A tryptophan on a strand of the target, an Imm50 family immunity protein from Rhodococcus, offered its broad ring to several side chains of a 94-residue minibinder. All structures and outcomes described here came from computed predictions, not measurements.

Target sequence: MSWMDVLLDNRALRAVFGEVDPSLDDVDIHEVRLERDGGSLFLRLDLAEFPAVPPKKWVAQEANTVQIELELSSIHSLSIEGWGTERGARLGIQRNSNGLIELTCLNVPTITATGEWLSLRMMRAHKSLAR

Starting binder: MSIEEKIKELQKEALEELKEVLKEAQEAFKKGESNPRVVRKYAYGLISIKDNFMMEADLNFDDEEQKALGERFGEVFDEAMKVLKRMRKEVERQ

That tryptophan was W117, and R37, R40, K41 and Y44 of the binder's second helix lay against it. Further along the helix, D51 paired with target R121, while M55 and L59 covered a largely nonpolar patch around target M123. From the first helix, binder E17 reached target R11.

The first mutant carried E56Q, at a second-helix glutamate with no lasting target contact. Versus the starting binder, it was predicted to bind more strongly, and it became the working design. Q56 only grazed target R11, A12 and A15, and binder R37 slipped off target W117. A neutral amide may have suited the edge of the nonpolar patch better than a charge, though such light contacts explained little.

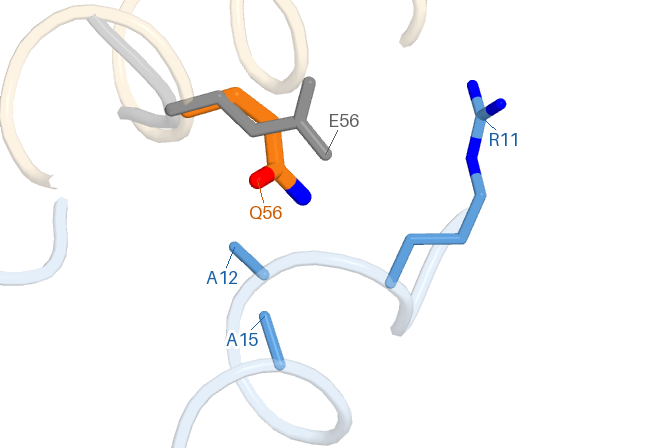
E56Q beside target R11, A12 and A15, with the old side chain in gray, the new one in orange and target residues in blue. Only one of the repeated predictions is pictured each time, with dashes for its possible hydrogen bonds; the description keeps to bonds found in a majority of the models.

E17R/R40Q/D58E altered the binder's salt-bridge partners for target R11 and K57, along with R40, which brushed target S74. According to the model, these edits likely diminished binding. R17 paired with target D9 but sat close to the positive R11. Q40 rested on target W117, and E58 kept the backbone hydrogen bond to target K57 without the salt bridge. Poorer charge pairing was a plausible cause, but no edit was isolated.

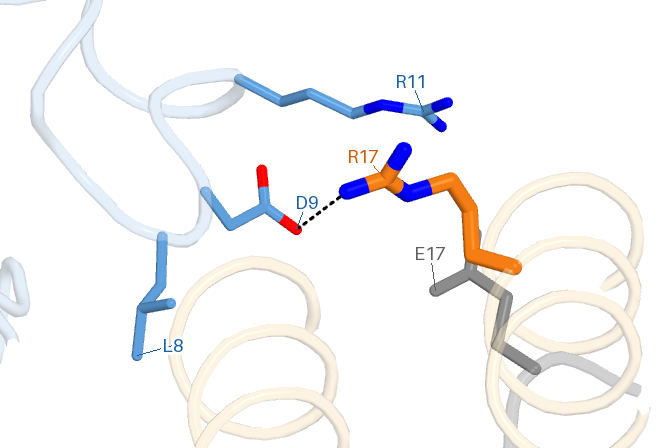
E17R with target L8, D9 and R11.

In I47L/L59Y/D63E, the main contact changed was L59, which lay against target V16, P55, W58 and M123; I47 and D63 merely skimmed target R121 and K57, respectively. Relative to the working design, predicted binding deteriorated. Y59 kept the leucine's partners, added target A15 and hydrogen-bonded to the backbone of target A12. L47 remained marginal and E63 made no steady contact. The contacts did not account for the decline.

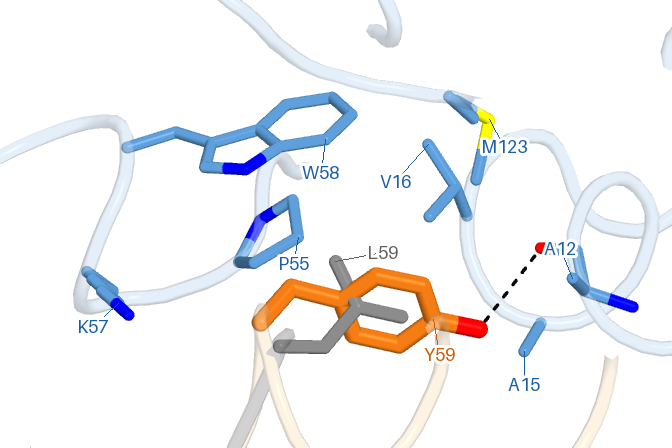
L59Y among target A12, A15, V16, P55, W58 and M123.

Y44F/D51N/D58P replaced a tyrosine lying on target S73 and W117, and the aspartates paired with target R121 and K57. Against the target, this form was predicted to perform far worse than the working design. The model could not place it reliably, so there were no new contacts to read. Removing both charges may have been costly, and proline, which lacks a backbone amide hydrogen, may have distorted the end of the second helix.

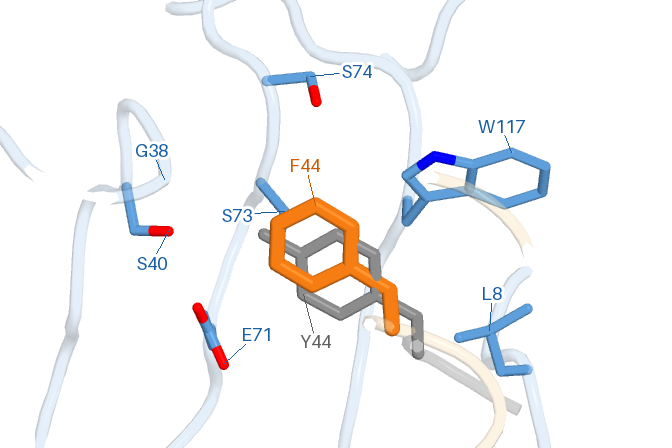
Y44F near target E71, S73, S74 and W117.

E17R/R37Y changed the binder residues that formed salt bridges with target R11 and E116. On evaluation, this mutant was expected to bind more weakly than the working design. R17 again paired with target D9 while crowding R11, and Y37 touched target E116 without a charge to offer it. Both mutants containing E17R had lost ground, which suggested repulsion from target R11, although the missing bridge to E116 could also have contributed.

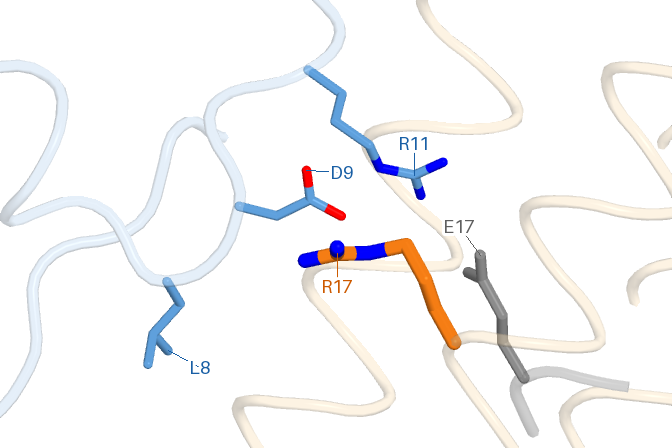
E17R alongside target L8, D9 and R11.

D51E/N52R/M55F fell in the middle of the second helix, where D51 paired with target R121, N52 touched target D9 and R11, and M55 nestled among target A12, L120, M122 and M123. With these edits in place, the modelled binder held the target far more loosely. E51 and F55 kept their predecessors' partners, while R52 bridged to target D9 but approached the like charge of R11. Binder L59 lost target V16 and M123, so the added bulk may have disturbed the neighbouring fit.

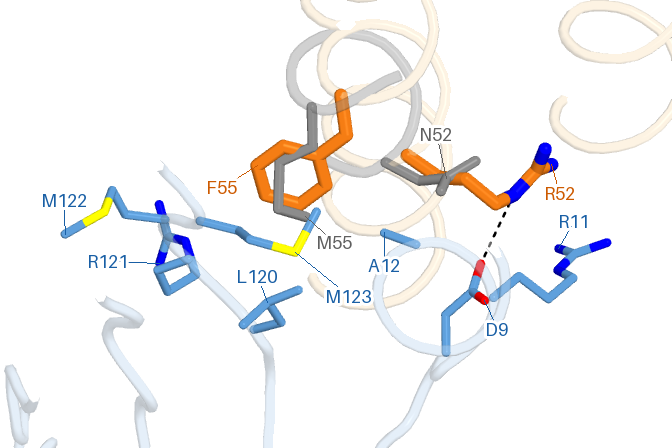
M55F and N52R with target D9, R11, A12, L120, M122 and M123.

Y44D/D51L/F77Y exchanged the ring on target S73 and W117, the acid paired with target R121, and a third-helix residue with no steady contact. Compared with the working design, it was predicted to be much the weaker binder. D44 sat near the negative target E71 without replacing the tyrosine's packing, L51 touched target L120 and R121, and Y77 stayed out of contact. Losing the salt bridge to R121, with no new pairing to compensate, was probably part of the cost.

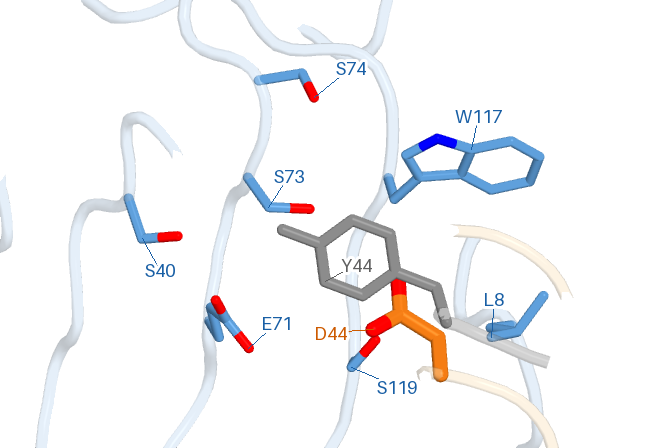
Y44D near target E71, S73, W117 and S119.

E13W/M55Y/D58Q replaced the acids paired with target R11 and K57, plus the methionine lying between target A12 and M123. The model indicated that binding likely fell sharply, and it found no dependable arrangement for the complex. A rigid, hydroxyl-bearing ring may have fitted the methionine's site poorly, but its effect could not be separated from the loss of the charges.

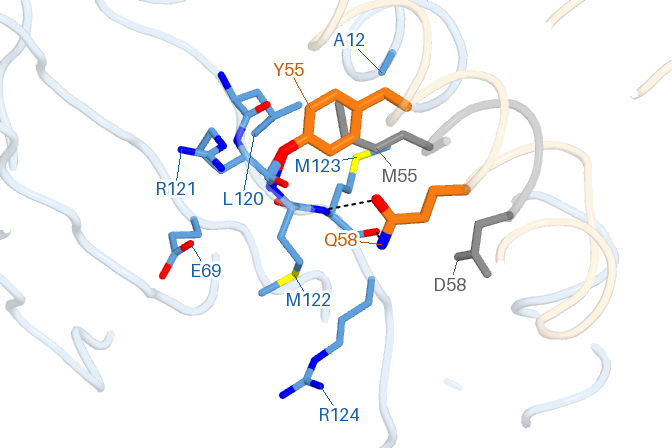
M55Y and D58Q with target A12, L120, M122, M123 and R124.

A14F enlarged a first-helix alanine that had no regular contact with the target. Predicted binding persisted about unchanged relative to the working design, and the edit was not kept. F14 made no steady contact either, which probably explained why the extra bulk mattered so little here.

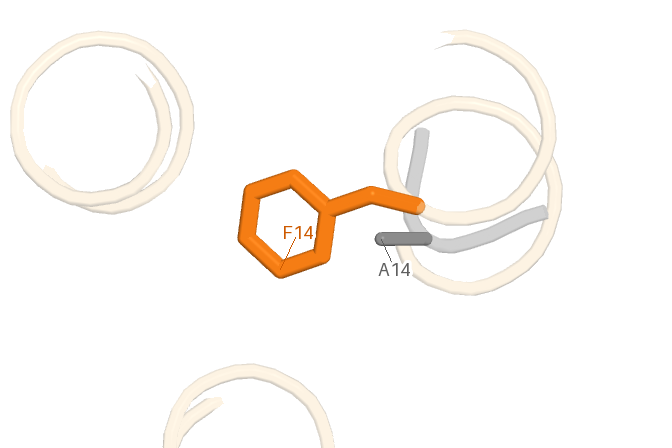
A14F, with no target residue near enough to be drawn.

S48D/L59V changed a serine that lightly touched target L8, D9 and S119, and the leucine on target V16, P55, W58 and M123. In the prediction, this form fared far worse than the working design. D48 packed against target L8, hydrogen-bonded to S119 and paired with R121, whereas V59 no longer reached target M123. Valine is shorter than leucine and less suited to a helix, which may have outweighed the new polar contacts; stripping water from D48 could also have been costly.

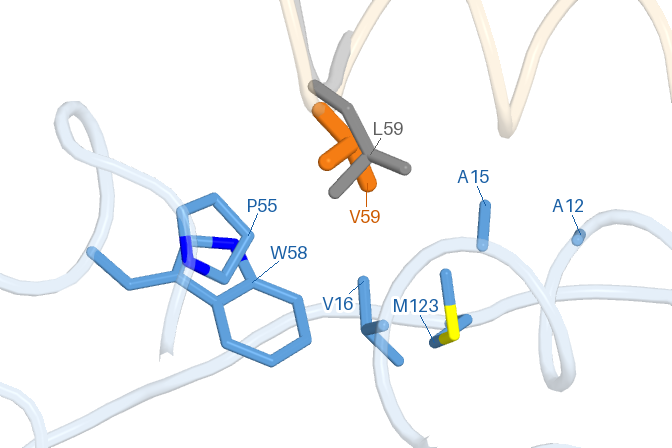
L59V among target V16, P55, W58 and M123.

E13M/S48T/D51E edited the same serine and the acids paired with target R11 and R121. This binder was computed to bind more weakly than the working design. M13 only grazed target R11, T48 lay against target L8 and D9, and E51 kept its salt bridge. Binder D63 gained a bridge to target K57, but binder M55 lost target M123. That looser packing and the lost charge at position 13 were both possible causes.

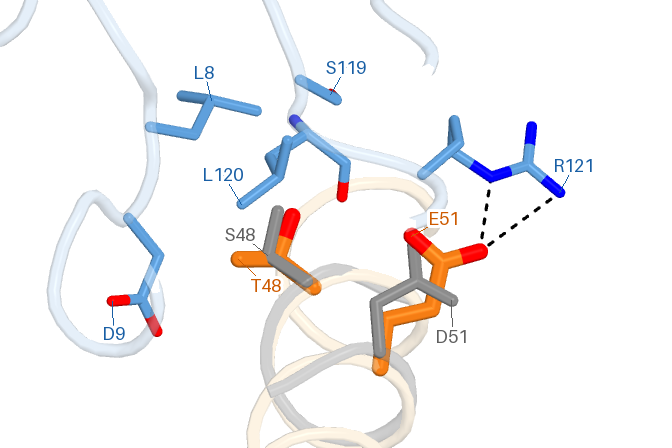
D51E and S48T with target L8, D9, S119, L120 and R121.

E17S/Y44D/L59F spanned the site, replacing the glutamate paired with target R11, the tyrosine on target S73 and W117, and the leucine by target W58. Once these edits were made, the binder was predicted to hold the target more tightly, and they joined E56Q in the working design. S17 hydrogen-bonded to target R11, and F59 added target A15 to all the leucine's partners. D44 was again near target E71, but this time it packed against and hydrogen-bonded to W117 and formed a salt bridge with R121. Fuller nonpolar coverage and partners for the aspartate may both have helped, though the gain belonged to the set.

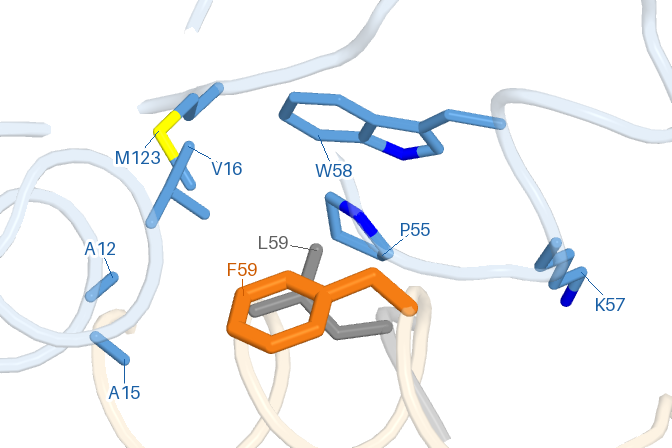
L59F among target A15, V16, P55, W58 and M123.

K41Y/M55E changed a lysine resting on target W117 and the methionine that now touched target A12 and L120 through M123. Versus the new working design, the model made this by far the weaker binder. No trustworthy pose emerged. A carboxylate would be expensive to bury in the methionine's mostly nonpolar site, although K41Y could have shared the blame.

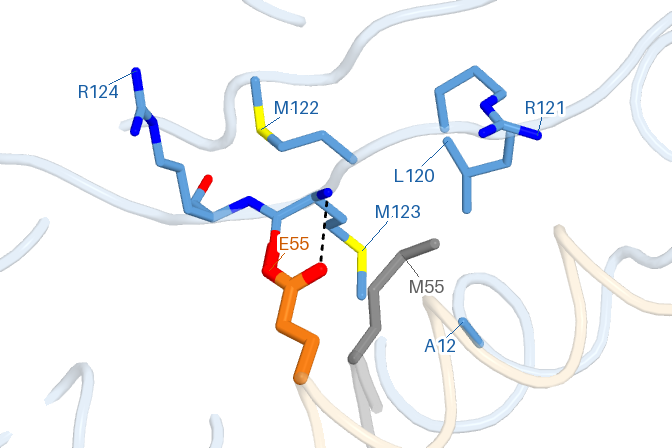
M55E with target A12, L120, R121, M122 and M123.

R37S/S48E/D51N replaced an arginine that lay on target W117 and paired with E116, a serine hydrogen-bonded to target S119, and the aspartate bridged to target R121. By the model's account, the edits likely weakened binding greatly. S37 lost steady contact, E48 lay against target D9, and N51 scarcely reached target R121. Binder R40 also left target G38 and W117, suggesting that this end of the helix had loosened without its salt bridges.

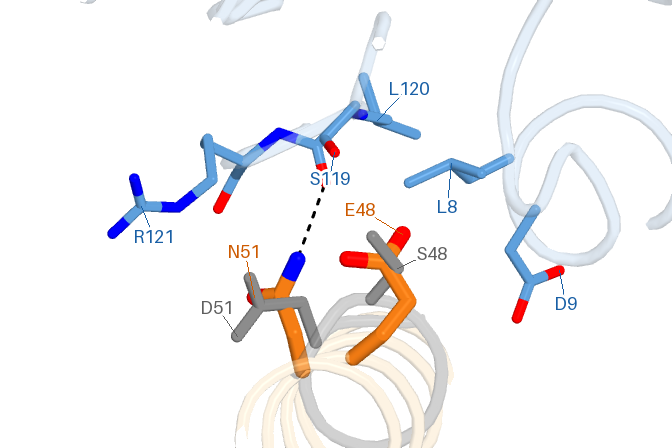
S48E and D51N near target D9, S119 and R121.

Q56G/F59Y altered the glutamine now lying on target R11, A12 and A15, and the phenylalanine in the adjoining nonpolar patch. Computed binding stayed about level, and the working design was left as it was. G56 had no steady contact, Y59 lost target A15 and M123, and binder D44 left target W117. Meanwhile, binder L10 met target R14 and A15, and binder E13 paired with R14, so gains along the first helix may have offset the losses.

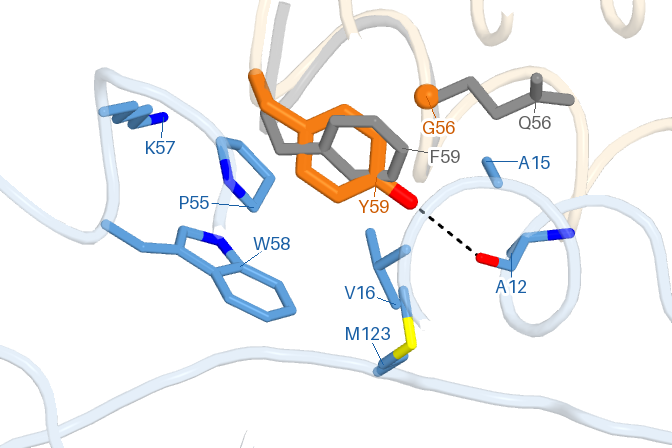
F59Y and Q56G with target A12, A15, V16, P55, W58 and M123.

A14F/R40K combined an edit at the alanine, by now just touching target R11, with one at the arginine lying on target G38 and W117. This form was predicted to perform better than the working design, and both edits were carried forward. F14 had no steady target contact, and K40 kept only W117. Elsewhere, binder S48 hydrogen-bonded to the backbone of target D9 and binder F53 met target R11, while the salt bridges from binder D44 and D58 disappeared. A14F alone had been neutral in an earlier background, so R40K or the combination may have reseated the binder favorably.

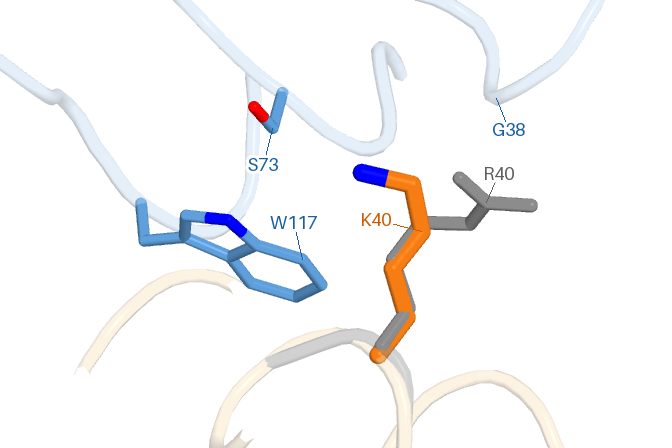
R40K beside target G38, S73 and W117.

I47D put an acid in place of a second-helix isoleucine that had no steady target contact. When evaluated, it was predicted to bind less strongly than the working design. D47 made no steady contact either. Binder F14 replaced F53 against target R11, and binder K40 and D44 gained polar contacts with target E71 and S73, respectively. These shifts did not explain the loss, but aspartate's poor helix-forming tendency might have contributed.

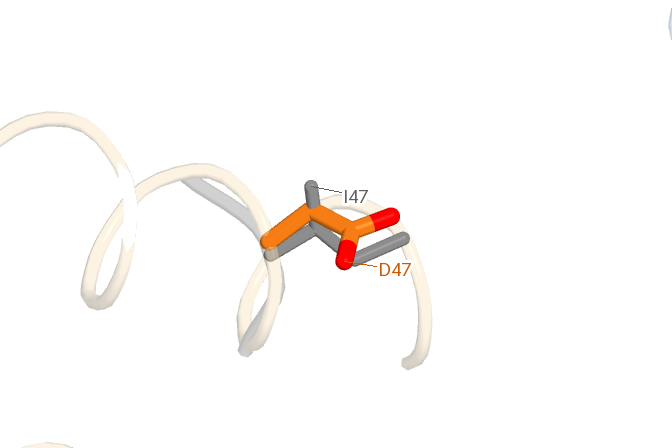
I47D, with no target residue within drawing range.

M55Q substituted a polar side chain of similar length for the methionine on target A12, L120, R121, M122 and M123. With this edit alone, the binder was expected to hold the target far more loosely. Q55 retained only A12 and M123, and binder S48 lost its hydrogen bond to the backbone of target D9. Since size changed little, methionine's nonpolar character was probably what the site required.

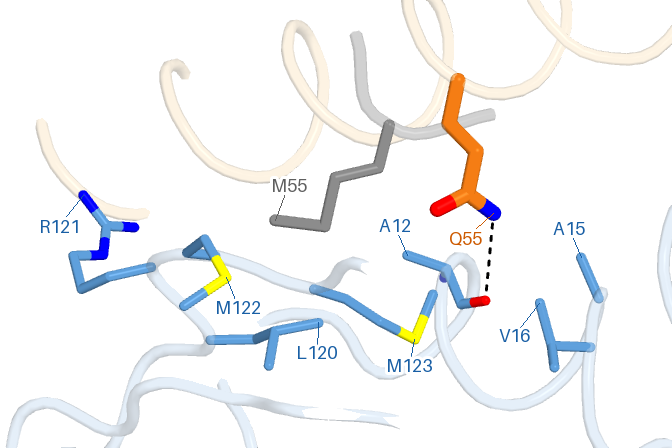
M55Q with target A12, L120, R121, M122 and M123.

The best design overall carried A14F/E17S/R40K/Y44D/E56Q/L59F. It was predicted to bind far better than the starting binder, and its interface was modelled with confidence.

Final binder: MSIEEKIKELQKEFLESLKEVLKEAQEAFKKGESNPRVVKKYADGLISIKDNFMMQADFNFDDEEQKALGERFGEVFDEAMKVLKRMRKEVERQ

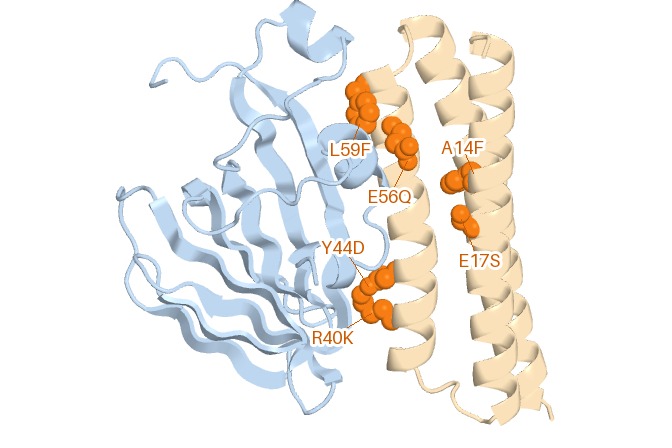
The whole final complex, with the target in pale blue, the binder in pale orange and side chains that differ from the start as orange spheres.

The predictions favored a binder whose second helix anchored on the nonpolar patch around target M123. Methionine at binder position 55 had the clearest support: glutamine alone was very damaging, and every mutant with an aromatic or acidic residue there also fell far behind. Position 59 did best with a large nonpolar side chain, with phenylalanine spanning target A15, V16, P55, W58 and M123. Tyrosine appeared in no improved mutant, and valine accompanied a large loss. Beside these anchors, neutral glutamine was preferred to glutamate at 56.

The polar preferences were less certain, because they came from combined edits. The favored binder kept D51 paired with target R121, used S48 and N52 to hydrogen-bond to the target backbone around D9, and held target K57 through backbone hydrogen bonds from D58 and F61. It met target W117 with K40, K41 and D44, the aspartate being acceptable in some backgrounds despite nearby target E71, and offered target R11 a hydrogen bond from S17. The predictions argued against arginine at binder positions 17 or 52 beside target R11, against removing the charge at 51 or enlarging the serine at 48, and against aspartate at 47, even though that position made no steady contact with the target.